Engineer: The target is a DUF86 domain-containing protein from Anaerolineae: MRSEAQYLIDMVEAADAVARFLDGIERDAFLQDELRQSAVIQKIGVIGEAAGKISPELRGRYPDVSWSKIVGMRNLLVHGYFSIKETIVWTTATQSVPQLRTRISKILVQEFGIKL

The starting minibinder is: SEKEKREKFKEKVEKLIQEIFEADDDAEANKALKKNPDLKEILDELEEKLEEKSGKFSKDEVKEMKSLIKDIKKGDDDDAQLAFFEVIVFVLN

Computed backbone of the complex, before any changes:
């Protein structure tokens, strides 16, 4: 059974991967790069899945984290009924994911004494 | 046509999803959901589709989805966007 701390670590590591995939990449280039889009989407899926495993109690202690948005993105990606526009993927990856990374790393220190 | 109505419905739902994800945080996302002029029509259509498909699901699942739709319509749930995502995935998938 995977610990709650490990789910938070998975989120940070996936967020760091997104940052690496987008380093030096402009928006218009991303929108034309199907391979990079796929890689970023996979990592957003990892982040959302891990976020969904975090207890309601812990999520409730950190309401400044956009838990619902990131879990919702993964749910929509997995089910495939809606074409998620690459502009939404770009916004999520460049705005939500970095904010999430910062806040999750603080949770790891505060709740578990883990510094990444 | 029915095809045309389904495509317009899908476009309305996709636009609302985009507005939710473009919001800065969960509070703004819930506001964007509540302010969307198509929300009532979307929820009515989802409820209709849920009824059409109800035989495919357990009674408890249908009851839960109806409760989520009701809560979204009332607008007093801080997690309205998550409830919305759950309903659209359940009903349209």

Analyst: The structures and binding effects, however plausible, are all computed rather than measured.

Engineer: I only have budget for mutations that improve binding. Does lysine in place of the binder's Glu14 qualify?

Analyst: It doesn't; predicted binding goes down. Glu14, in helix 1, rests against target Phe82. The mutation reverses its charge, but the design has no reliable pose to show whether that is the cause.

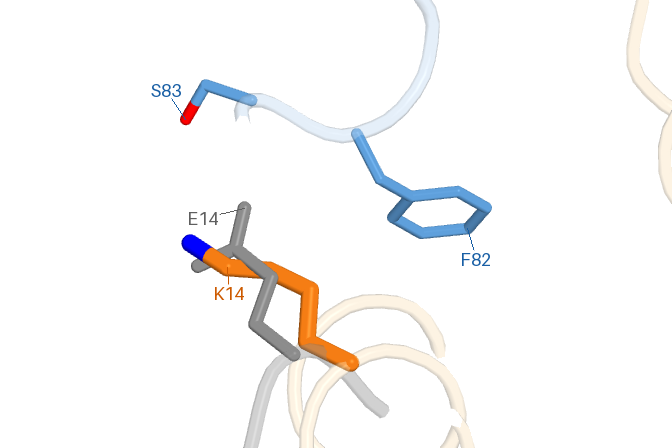
Lysine (orange) in place of Glu14 (gray), with target Phe82 and Ser83 (blue). These views use one predicted model apiece and draw its polar contacts as dashes; the description keeps to bonds found in a majority of the models.

Engineer: What consequence does tyrosine in place of Asp24 have?

Analyst: Essentially none; predicted binding is unchanged. This loop aspartate only grazes target Ser66, Lys69 and Gln99, and tyrosine finds no lasting partner.

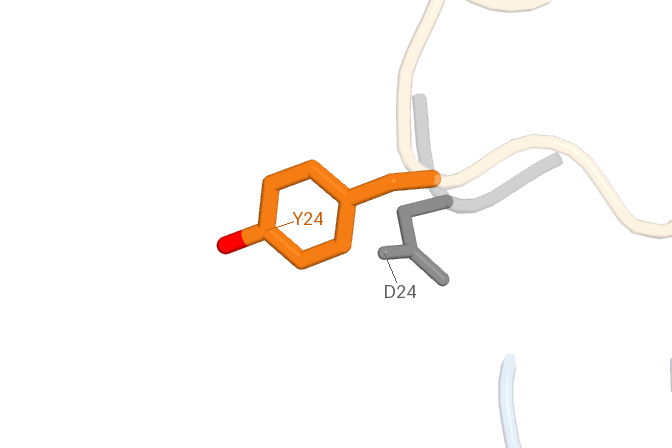
Tyrosine in place of Asp24, with no target residue close enough to draw.

Engineer: How would you classify phenylalanine in place of Leu82?

Analyst: Affinity-reducing, by prediction. Leu82, in helix 5, brushes target Ser68 and Val71. A rigid ring may fit poorly there, though no dependable pose confirms it.

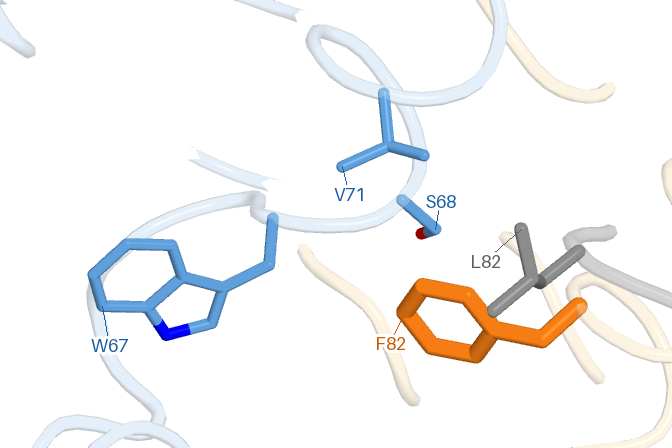
Phenylalanine in place of Leu82, with target Trp67, Ser68 and Val71.

Engineer: How does tyrosine in place of Asp26 rank against the running best?

Analyst: Below it in predicted binding. Asp26, in helix 2, lies against target Ser66. The new design's placement is uncertain, so crowding by the ring is only an inference.

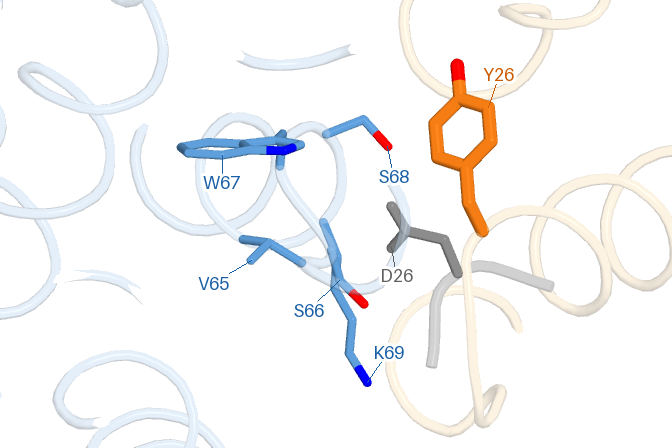
Tyrosine in place of Asp26, with target Val65 through Lys69.

Engineer: With aspartate in place of Lys15, does the binder bind more or less avidly?

Analyst: More avidly, the predictions say, making this the running best. Neither residue at this helix 1 position keeps contact with the target, so contacts don't explain the gain. The charge reversal might act at a distance.

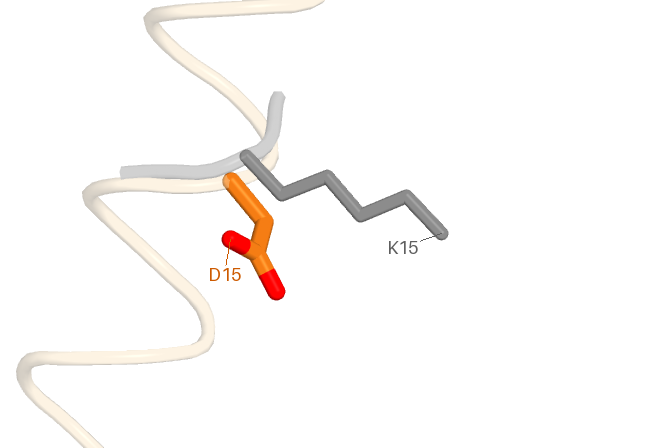
Aspartate in place of Lys15, with no target residue close enough to draw.

Engineer: What does methionine in place of Phe21 do to affinity?

Analyst: It raises predicted affinity and carries forward. Phe21, in helix 1, sits against target Lys69, Met73, Leu76 and Ile88, its backbone hydrogen-bonded to Lys69. Methionine nestles among target Lys69, Met73 and Thr92. Binder Gln18 trades a hydrogen bond to target Lys85 for bonds to Thr87 and the Ile88 backbone, while binder Lys10 loses its bond to target Tyr81. The flexible side chain may let the helix settle differently.

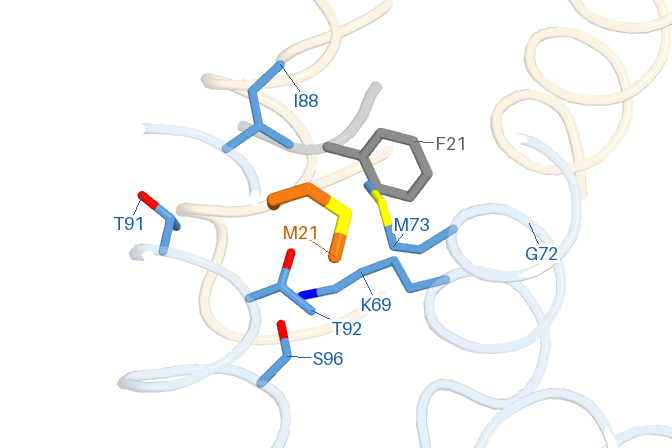
Methionine in place of Phe21, with target Lys69, Met73, Ile88 and Thr92.

Engineer: Does asparagine in place of Asp25, with isoleucine in place of Val89, qualify for my budget?

Analyst: It qualifies; predicted binding goes up, and both stay. In the loop, Asp25 skims target Ser66, whereas asparagine leans on target Asp64, perhaps helped by shedding a like charge. Binder Asp24 gains backbone hydrogen bonds to target Ser66 and Arg103. In helix 5, the larger isoleucine keeps valine's target partners, Asn75, Leu76 and His79. Neither mutation can take sole credit.

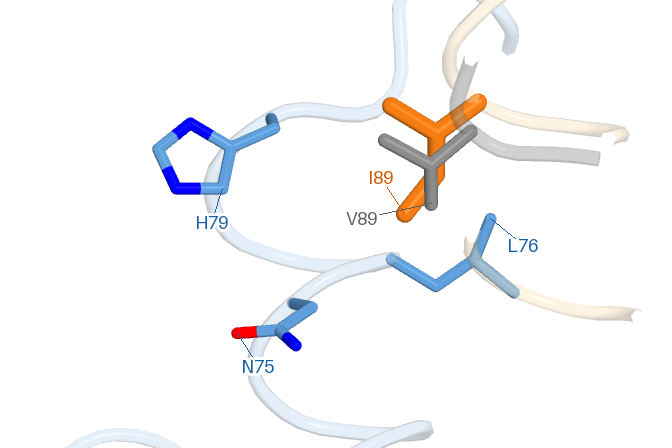
Isoleucine in place of Val89, with target Asn75, Leu76 and His79.

Engineer: What follows from isoleucine in place of Met21 plus methionine in place of Leu82?

Analyst: Predicted binding becomes much weaker. Isoleucine keeps the backbone hydrogen bonds, but its packing shifts from target Lys69 and Thr92 to Ile88 and Thr91. Binder Met82 adds target Ser68 and Gly72 to leucine's contact with Val71, while binder Gln18 and Asp24 each lose a hydrogen bond. Either mutation could be responsible.

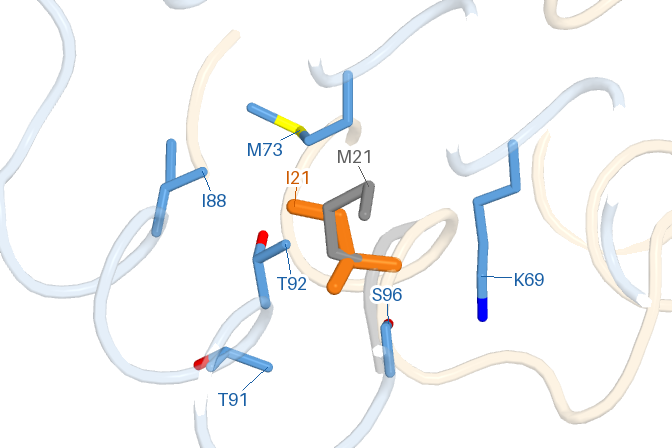
Isoleucine in place of Met21, with target Lys69, Met73, Ile88 and Thr91.

Engineer: Classify the design with asparagine in place of Glu14 and leucine in place of Gln81.

Analyst: Affinity-enhancing, as modelled, and the new running best. Asparagine retains glutamate's contacts with target Lys85 and Ile88, adds Phe82, and hydrogen-bonds to the Lys85 backbone. Leucine, in helix 5, settles on target Ser68, which glutamine hardly reaches. Binder Lys10 and Val13 also meet target Phe82. The gain belongs to the pair of mutations.

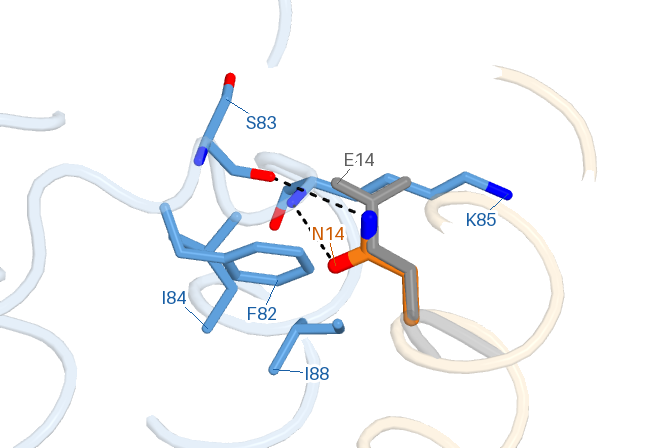
Asparagine in place of Glu14, with target Phe82, Lys85 and Ile88.

Engineer: Where does isoleucine in place of Met21 rank on its own?

Analyst: Below the running best in predicted binding. It keeps methionine's partners and adds target Thr91, but binder Ile20 loses target Lys69, and binder Asn93 loses its bond to the target's Tyr81 backbone. Branching near the backbone may disturb how the binder sits.

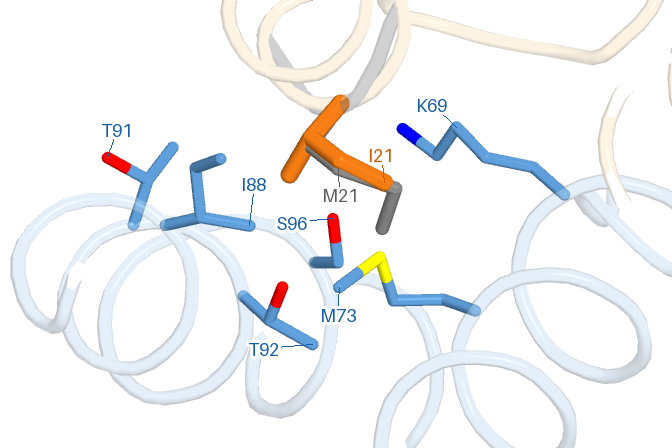
Isoleucine in place of Met21, with target Lys69, Met73, Thr91 and Thr92.

Engineer: Is binding more or less avid with serine in place of Asp24?

Analyst: Apparently neither; predicted binding looks unchanged, so aspartate stays. Serine drops the hydrogen bond to target Gln99, but its backbone still bonds to target Ser66 and Arg103, suggesting the side chain matters little.

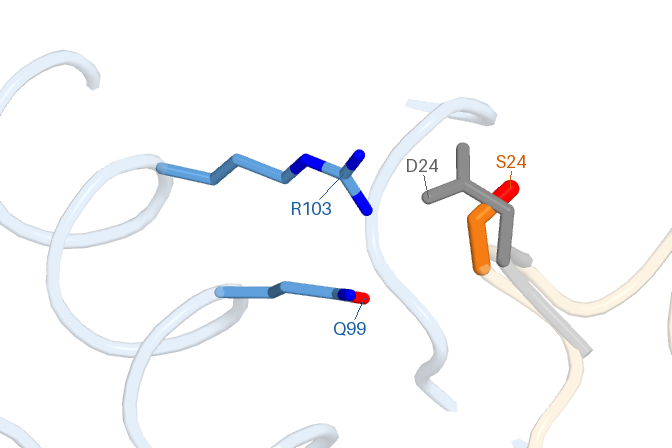
Serine in place of Asp24, with target Gln99 and Arg103.

Engineer: What do histidine in place of Asn14 and alanine in place of Glu22 do to affinity?

Analyst: They lower predicted affinity. Histidine keeps asparagine's packing but bonds to the backbone of target Ser83 instead of Lys85, and binder Ile17 loses target Leu76. Binder position 22, in helix 1, stays at the fringe of the interface. The two effects can't be separated.

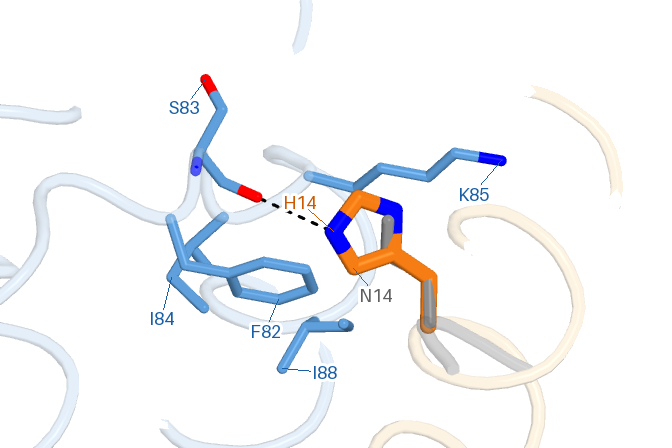
Histidine in place of Asn14, with target Phe82, Ser83, Lys85 and Ile88.

Engineer: Does alanine in place of Glu22, with glutamate in place of Asp26, merit my budget?

Analyst: It doesn't; computed binding goes down. Asp26 hydrogen-bonds to the target backbone at Trp67, Ser68 and Lys69. The longer glutamate misses Lys69, though it adds bonds to the target's Ser66 and Ser68 side chains. Binder Lys10 and Ile89 lose target Phe82 and His79, respectively. Alanine, like Glu22, only grazes target Thr91 and Gln95, but may share the blame.

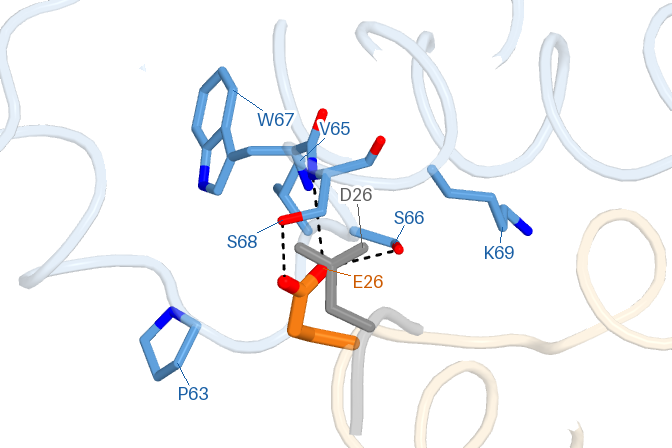
Glutamate in place of Asp26, with target Ser66 through Lys69.

Engineer: What consequence does serine in place of Asp26 have?

Analyst: None to speak of in predicted binding, so the running best stands. Serine gives up aspartate's hydrogen bonds and pairs backbone to backbone with target Asp64. Some contacts vanish elsewhere, but binder Asp78 now bonds to target Ser68 and binder Glu22 meets target Thr91, which may compensate.

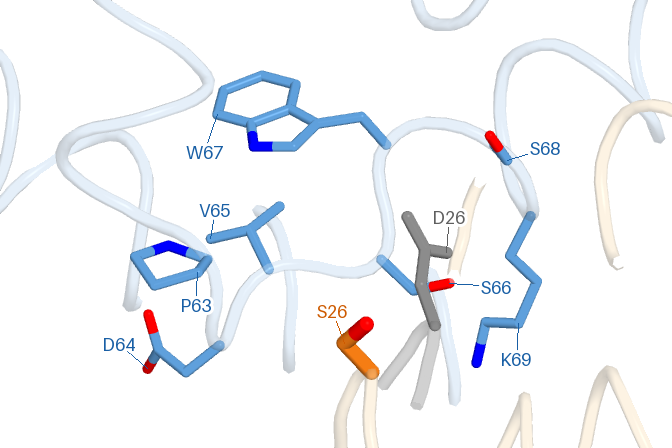
Serine in place of Asp26, with target Pro63 through Lys69.

Engineer: How does tyrosine in place of Gln18, with asparagine in place of Asp78, rank?

Analyst: Below the running best, by prediction. Gln18, in helix 1, hydrogen-bonds to target Thr87, Thr91 and the Ile88 backbone; tyrosine merely lies against the latter two residues. Asparagine, in helix 5, brushes target Ser68, where aspartate has no stable contact. The lost bonds are a plausible cause, though neither mutation is isolated.

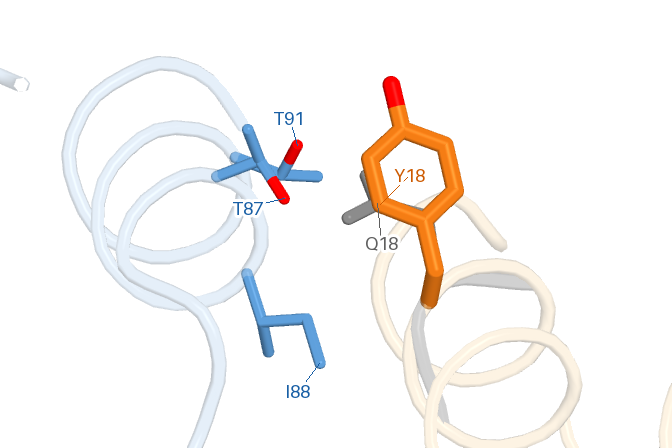
Tyrosine in place of Gln18, with target Thr87, Ile88 and Thr91.

Engineer: With phenylalanine in place of Asp26, does the binder bind more or less avidly?

Analyst: Far less avidly, the predictions suggest. No trustworthy pose emerges, but the ring cannot form aspartate's hydrogen bonds. Since serine is tolerated and tyrosine isn't, bulk is probably the larger problem.

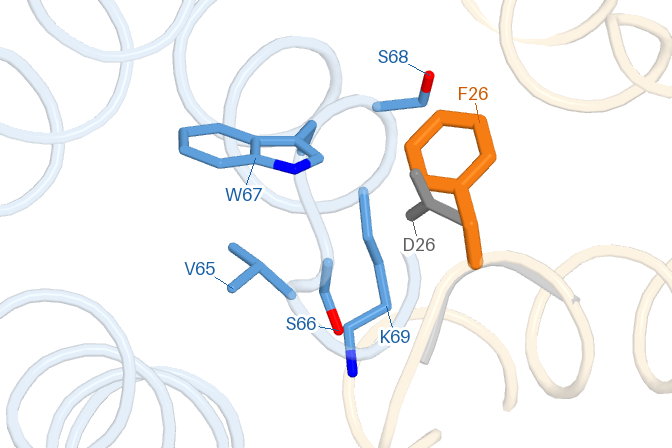
Phenylalanine in place of Asp26, laid onto the earlier design's pose, with target Val65 through Lys69.

Engineer: Which design is best overall?

Analyst: The one carrying Asn14, Asp15, Met21, Asn25, Leu81 and Ile89, which is predicted to bind far better than the start: SEKEKREKFKEKVNDLIQEIMEADNDAEANKALKKNPDLKEILDELEEKLEEKSGKFSKDEVKEMKSLIKDIKKGDDDDALLAFFEVIIFVLN

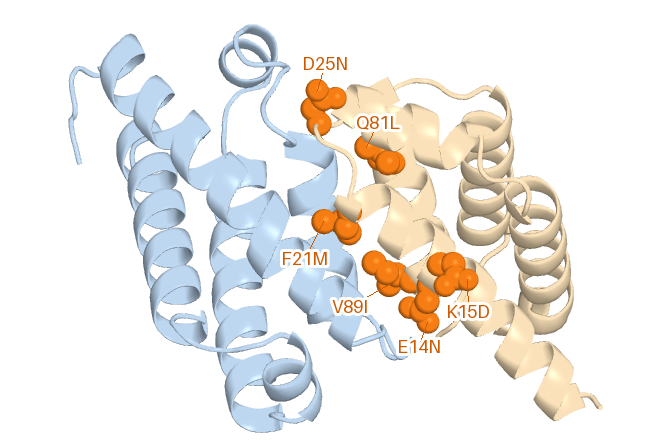
The final complex, with the target pale blue, the binder pale orange and the mutated side chains as orange spheres.

Engineer: What does this target want from a binder?

Analyst: The predictions favor nonpolar side chains from two helices. In helix 1, Val13, Ile17 and Met21 cover target Phe82, Leu76, Ile88 and Met73, with flexible methionine preferred at 21 over phenylalanine or isoleucine. In helix 5, Leu81, Leu82, Phe85, Ile88, Ile89 and Leu92 follow the target surface from Ser68 to Phe82.

They also favor polar groups that reach the target's backbone: the amides of binder Asn14, Gln18 and Asn93, and a short aspartate or serine at binder position 26. Binder Asn25 beside target Asp64 belongs to a favorable pair of mutations, Asp15 helps without lasting contact, and position 24 is tolerant.

On the binder, they argue against aromatic rings at 26, phenylalanine at 82 and lysine at 14. Histidine at 14, tyrosine at 18, alanine at 22, glutamate at 26 and methionine at 82 are suspect too, though each appears only alongside another mutation.